# A nanobody against a RusA superfamily protein

The surface covered by this nanobody had two parts: a helical face, where aliphatic side chains lay among histidines and an aspartate, and a proline-rich loop near the N-terminus, whose backbone was open to hydrogen bonding. It belonged to a Mycobacteriales protein of the crossover junction endodeoxyribonuclease RusA superfamily.

Target sequence: MTSHIVTTPWTKPPLSLNDRHHWRAKAHITADIRHTTAVLAKHSRVPTGAAHATVTLHYRPRDNRRRDADNLLATAKACFDGLIDHGLVTDDTPDLMTKAMPVIHPAVRGAAGELWLEITTTEGAQA

Starting nanobody: EVQLVESGGGLVQPGGSLRLSCAASGFPFEVFSMSWVRQAPGKGLEWVADISGIGGDAYYVDSVKGRFTISRDNAKKSLYLQMNSLRAEDTAVYYCARTLKAYYGRPYIDHRGQGTLVTVSS

Predicted complex (target, then binder):
Amino acid sequence: MTSHIVTTPWTKPPLSLNDRHHWRAKAHITADIRHTTAVLAKHSRVPTGAAHATVTLHYRPRDNRRRDADNLLATAKACFDGLIDHGLVTDDTPDLMTKAMPVIHPAVRGAAGELWLEITTTEGAQA
Amino acid sequence: EVQLVESGGGLVQPGGSLRLSCAASGFPFEVFSMSWVRQAPGKGLEWVADISGIGGDAYYVDSVKGRFTISRDNAKKSLYLQMNSLRAEDTAVYYCARTLKAYYGRPYIDHRGQGTLVTVSS
């Protein structure tokens, strides 16, 4: 079992459940997240063809204003689709890929927000 | 480690042109937005231009629109700034910067190079 961290270029979630006013751009942003995640996975040498993978989206916001992890689900889904495009697992089934609930961390004073992916794989994987 | 190395600065007369280059390494260049920022003598940093990674969309501060062109070559991991019709007020140290994307907020510069000096003088 091995763990991989993929640091993203985002300071806050590109998509949110509360982003009603940008729905026209939602498809573009989703495709951007999906493609970016696949590129990052390759650069970080995330394995392909894993027997099983657990994937968690992590967010450390710039401030400690109250946030609901459910608001990260759209971003997380696009990230998971990008990892599937990378070939992390051979099929998008629950038996092969566990899509963990996103985790929100406390802010760090003076730091910008940060999003990253944590990916845990089991044998069968090719990097 | 993230490395950004600027080059191409120098002394140029008003109305002249220069092309700045930035060599990037240590990160997946093509998915990051990149910026040029500048610092005139005795002044703070001023954002000049930004270019998105995947779409290649370019944005400029009003004072350089029509005169400066930002571009990138993702295969060579290089960022460029073509500066035409240079003016004395363009005199500054120019920095290549990597920016973190915030679709609904201010971009954040998390790394910048050491800078290259541009002097516009008769």

At the start, the binder's CDR1 and CDR2 lay mainly against the helical face, while CDR3 followed the loop and reached across to the helix. Every outcome here was inferred from predicted structures, and nothing was measured. Each variant was made from the best design so far, called the parent sequence. Residues are numbered sequentially along each chain, without an antibody numbering scheme.

## 1. F32Y

Judged against the starting sequence, the F32Y variant's predicted hold on the target was firmer. In CDR1, Tyr32 rested on target Pro9 as phenylalanine had, preserving a favorable pairing of aromatic and proline rings. Elsewhere, binder Tyr104 gained contact with target His21. The added hydroxyl had no evident partner, so the cause of the gain was unclear. F32Y was carried forward.

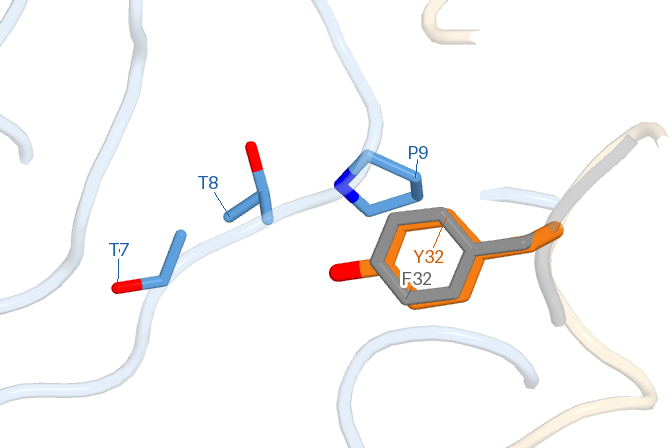
F32Y is shown with the old side chain in gray, the new one in orange, and target Thr7, Thr8 and Pro9 in blue. Each close-up shows one of several predicted models, with close polar atoms joined by dashes; the description keeps to bonds found in a majority of the models.

## 2. Y104L/Y108E

Y104L/Y108E left the modelled hold looser than that of the parent sequence. These CDR3 tyrosines had lain against target His21 and Ala112, respectively, and without them the binder could not be placed reliably. Lost aromatic surface or the new charge may have mattered, but the effects were inseparable. Neither mutation was kept.

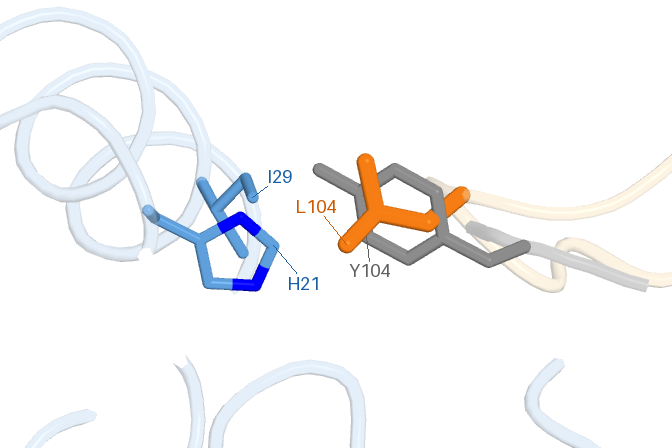
Y104L is shown with target His21 and Ile29.

## 3. L100D/Y103W

Next to the parent sequence, the L100D/Y103W variant was predicted to bind far worse. In CDR3, Leu100 had covered target Pro9 and Thr11, and Tyr103 had fitted against target Pro14 and Ile29. No dependable complex emerged. A carboxylate may have been costly to bury against the loop, or tryptophan too bulky for its site. The pair was discarded.

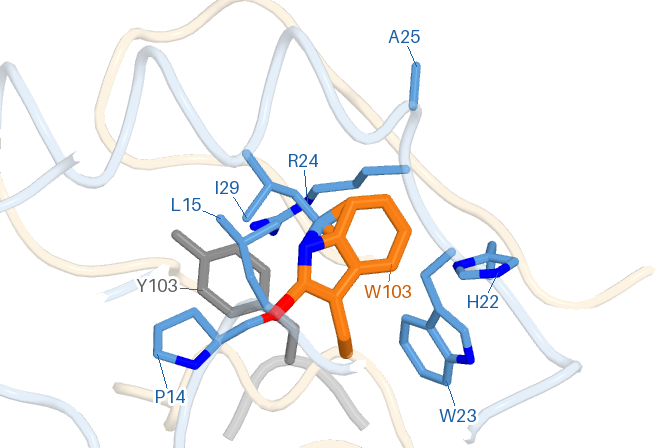
Y103W is shown among target residues including Pro14, Ala25 and Ile29.

## 4. P28E

With P28E, binding was expected to be severely compromised. Pro28 of CDR1 had leaned on His43 of the target helix, whereas the glutamate variant had no well-defined binding position. Proline supplies both a compact nonpolar surface and a restrained backbone, and either loss could have explained the result. Proline stayed.

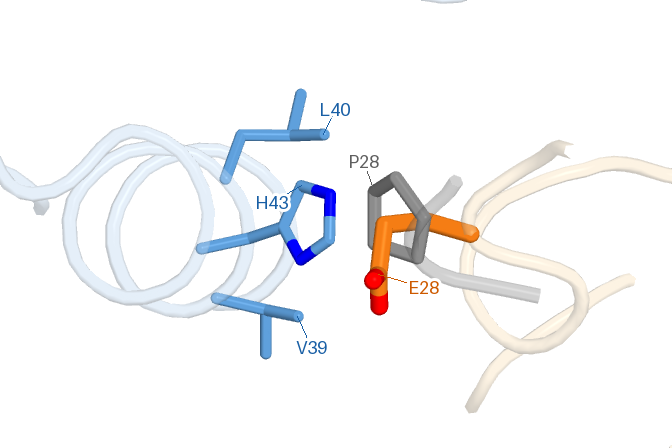
P28E is shown with target Val39, Leu40 and His43.

## 5. V31F/Y104L

Compared with the parent sequence, the V31F/Y104L variant's computed hold was much looser. Val31 of CDR1 had nestled among target Thr36, Val39 and Leu40, while binder Tyr104 had touched target His21. The new arrangement was uncertain. Y104L had now appeared in two unfavorable variants, though the larger loss here suggested that phenylalanine might also have crowded the helix. Both mutations were dropped.

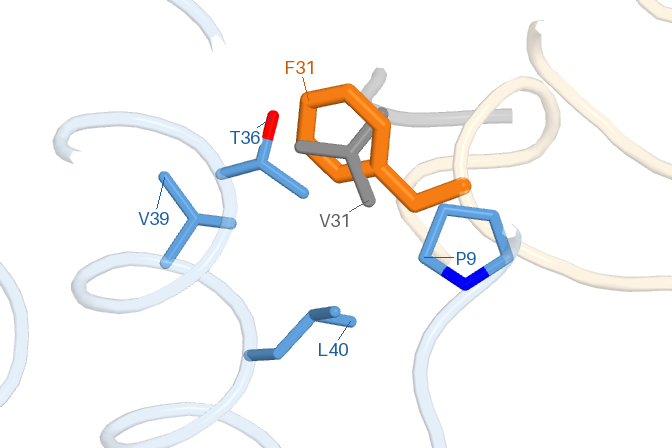
V31F is shown with target Pro9, Thr36, Val39 and Leu40.

## 6. K101I

K101I left the predicted grip far weaker than that of the parent sequence. Lys101 of CDR3 had formed a main-chain hydrogen bond with the backbone of target Pro9, and the variant gave no trustworthy complex. Isoleucine has the same backbone groups, so that bond alone did not explain the loss. Its branching may have disturbed the loop, or the charge may have mattered, since this lysine had paired with target Asp32 in the starting design. Lysine was retained.

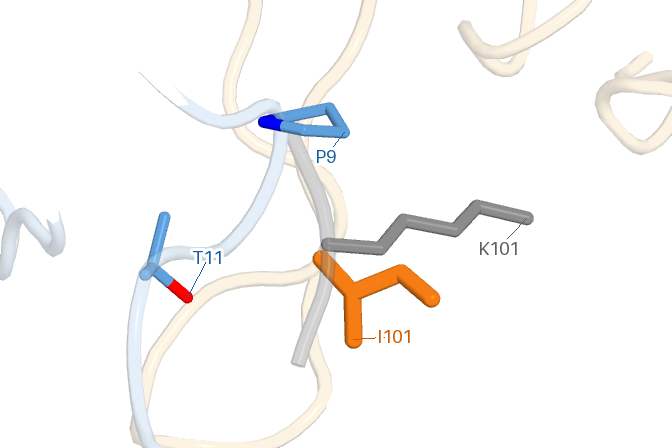
K101I is laid onto the parent's pose beside target Pro9 and Thr11.

## 7. G26S/Y103E

Beside the parent sequence, G26S/Y103E was modelled as binding worse. Gly26 of CDR1 had only grazed target His43, whereas binder Tyr103 had pressed against target Pro14 and Ile29. The variant's contacts could not be assigned. Glutamate seemed a poor match for a nonpolar patch near target Asp32, although a cost from serine could not be excluded. The parent sequence stood.

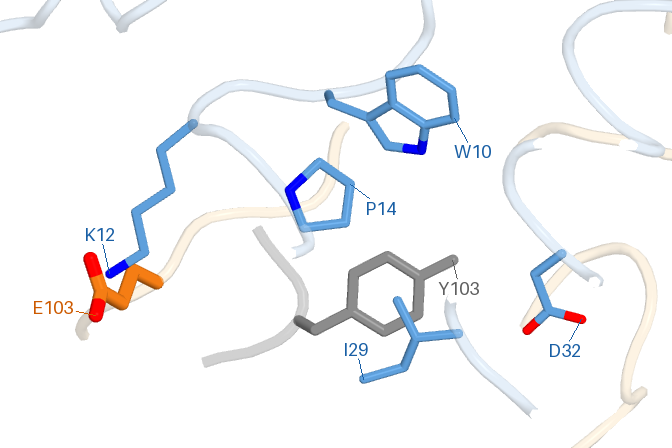
Y103E is overlaid on the parent's pose, with target residues including Pro14, Ile29 and Asp32.

## 8. P28V/Y103N

P28V/Y103N was predicted to impair binding greatly. It removed the binder's proline ring from target His43 and its aromatic ring from target Pro14 and Ile29, leaving no convincing docked arrangement. Valine lacks proline's backbone restraint, and asparagine offers little nonpolar surface, so either could have contributed. Neither was adopted.

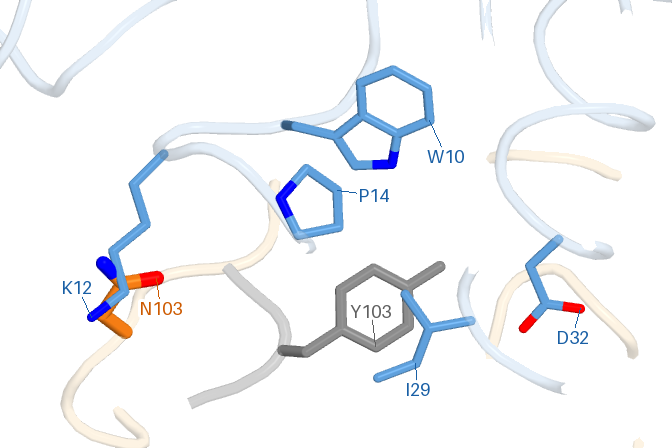
Y103N is superimposed on the parent's pose near target Trp10, Lys12, Pro14, Ile29 and Asp32.

## 9. I54L/Y104T

Judged against the parent sequence, the I54L/Y104T variant's predicted hold was about as firm. Ile54 of CDR2 had touched target Asp32 and His35, but leucine found no consistent partner. In CDR3, Thr104 exchanged tyrosine's contact with target His21 for a hydrogen bond to target Lys12, while binder Glu30 lost contact with target Val39. The new bond may have offset the lost packing. The parent sequence was kept.

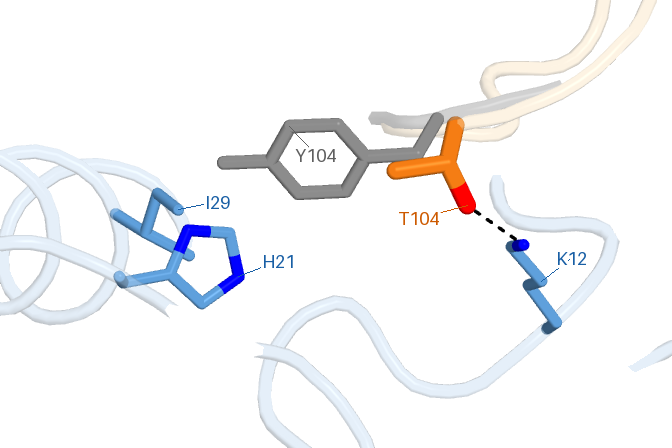
Y104T is shown with target Lys12, His21 and Ile29.

## 10. E30Y/L100V

E30Y/L100V left the computed hold much looser than the parent's. Glu30 of CDR1 had lain along target Val39, and Leu100 of CDR3 against target Pro9 and Thr11. The variant could not be positioned with confidence. Tyrosine may have been too large beside the helix, or valine too short to reach the loop. Both were set aside.

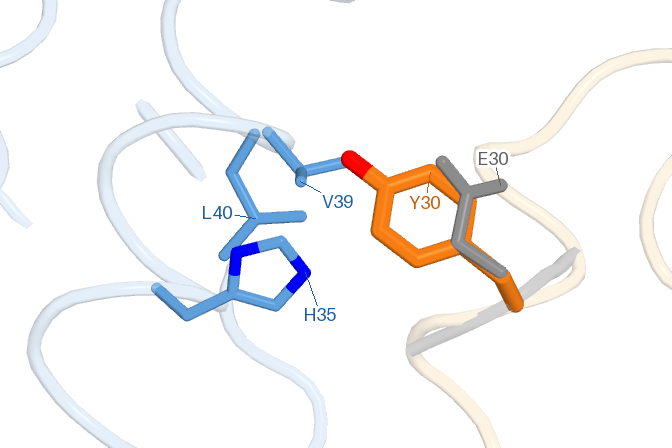
E30Y is laid onto the parent's pose beside target His35, Val39 and Leu40.

## 11. K101S/Y103L

Relative to the parent sequence, K101S/Y103L was predicted to bind worse. Binder Lys101 had bonded to the backbone of target Pro9, and binder Tyr103 had covered target Pro14 and Ile29. No reliable interface replaced these contacts. Leucine's nonpolar character may have been insufficient without a ring, but loss of the lysine could equally have been responsible. The variant went no further.

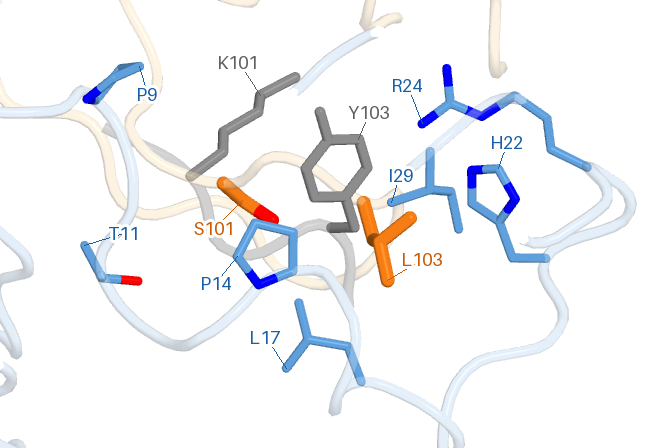
K101S/Y103L is shown with target residues including Pro9, Thr11, Pro14 and Ile29.

## 12. A102L

With A102L, binding was expected to suffer heavily. Ala102 of CDR3 had made a backbone hydrogen bond to target Thr11 and sat against target Lys12, while the leucine variant's placement was unresolved. Such a close approach to the target loop probably left little room for a larger side chain. Alanine remained.

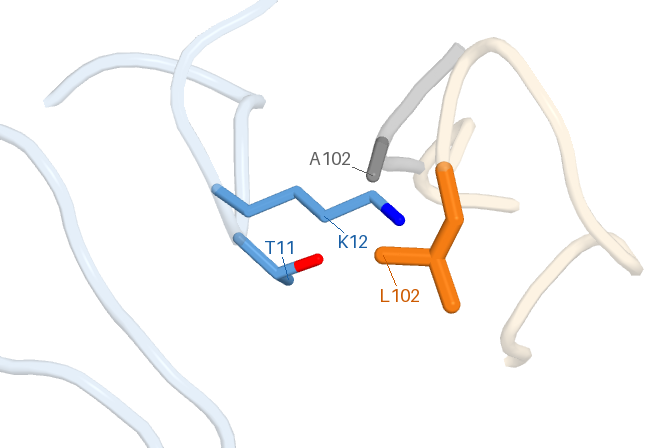
A102L is shown with target Thr11 and Lys12.

## 13. G55R/L100K

Set against the parent sequence, the G55R/L100K variant's modelled hold was firmer. Gly55 of CDR2 had made no lasting contact, but arginine lay against target His28, hydrogen-bonded to its backbone and formed a salt bridge with target Asp32. In CDR3, Lys100 kept leucine's contact with target Pro9, gave up that with Thr11 and bonded to the backbone of target Thr8.

Both side chains combine a long stem for packing with a charged tip that donates hydrogen bonds, which plausibly suited these partly polar sites. Their separate contributions were unknown, and both entered the parent sequence.

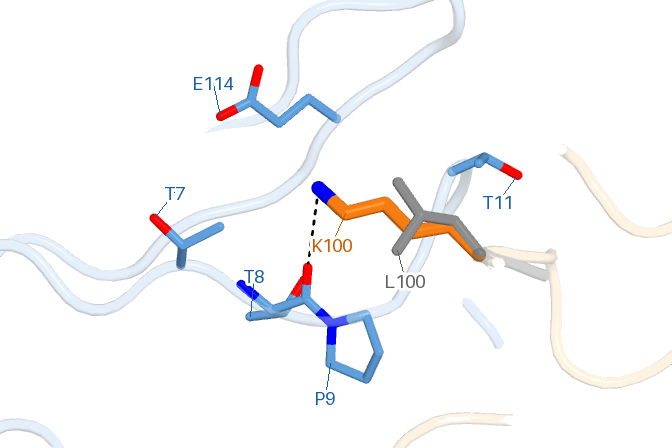
L100K is shown with target Thr7, Thr8, Pro9, Thr11 and Glu114.

## 14. I54L/P107G

I54L/P107G left the predicted hold tighter than that of the new parent sequence. This time Leu54 of CDR2 preserved isoleucine's contacts with target Asp32 and His35. Position 107 of CDR3 had no regular target partner before or after, but binder Lys101 gained a main-chain hydrogen bond with the backbone of target Thr11. Glycine may have let CDR3 settle against the loop, though neither mutation was tested alone. Both were carried forward.

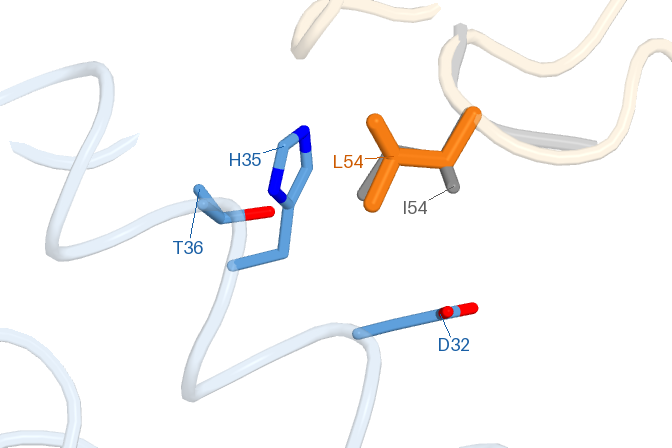
I54L is shown with target Asp32, His35 and Thr36.

## 15. A58P

Next to the parent sequence, A58P was computed to bind about equally well. Neither alanine nor proline at this CDR2 position engaged the target consistently, which fitted the lack of effect. The mutation was not kept.

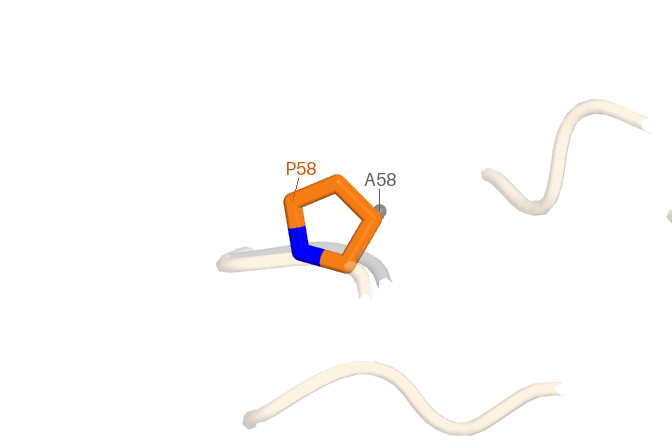
A58P is shown with no target residue near enough to be drawn.

## 16. R55D/A102T

R55D/A102T was predicted to compromise binding severely. Asp55 of CDR2 still touched and hydrogen-bonded to target His28, but the salt bridge with target Asp32 was gone, and the like charges may have repelled each other. Thr102 of CDR3 stayed against target Lys12 but lacked the backbone bond to Thr11. Binder Lys100 also lost its bond to target Thr8. With both regions disturbed, neither mutation could be singled out, and both were rejected.

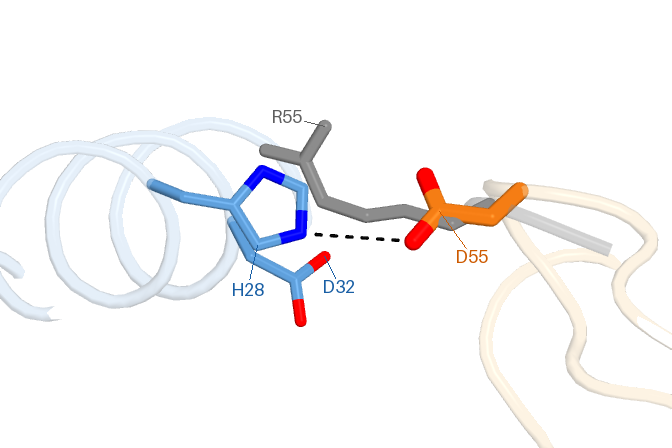
R55D is shown with target His28 and Asp32.

## The resulting design and the target's preferences

The best design carried F32Y/I54L/G55R/L100K/P107G. It had a confidently modelled interface and was predicted to bind far better than the starting nanobody.

Final sequence: EVQLVESGGGLVQPGGSLRLSCAASGFPFEVYSMSWVRQAPGKGLEWVADISGLRGDAYYVDSVKGRFTISRDNAKKSLYLQMNSLRAEDTAVYYCARTKKAYYGRGYIDHRGQGTLVTVSS

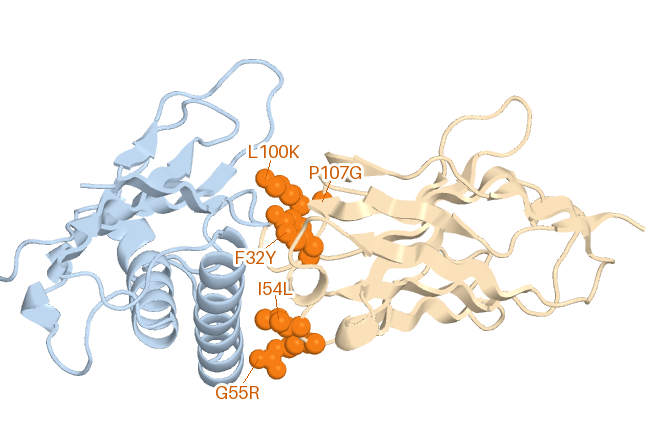
The final complex is shown with the target in pale blue, the binder in pale orange, and side chains that differ from the start as orange spheres.

Along the helix, the predictions favored compact binder residues: Pro28 against target His43, and Val31 among target Thr36, Val39 and Leu40. Binder Glu30 and an aliphatic residue at 54 both met target His35. Target Asp32 was served by a salt bridge from binder Arg55 and a hydrogen bond from binder Tyr103, whose ring also covered target Pro14 and Ile29.

Along the loop, they favored binder Tyr32 on target Pro9, a long hydrogen-bond donor at binder position 100, and Lys101 followed by a small Ala102 for backbone bonding.

The clearest binder changes to avoid were P28E, K101I and A102L, each sharply unfavorable alone in the predictions. Paired mutations also argued, less directly, against replacing Tyr103, placing large rings at 30 or 31, or putting aspartate at 55 or 100.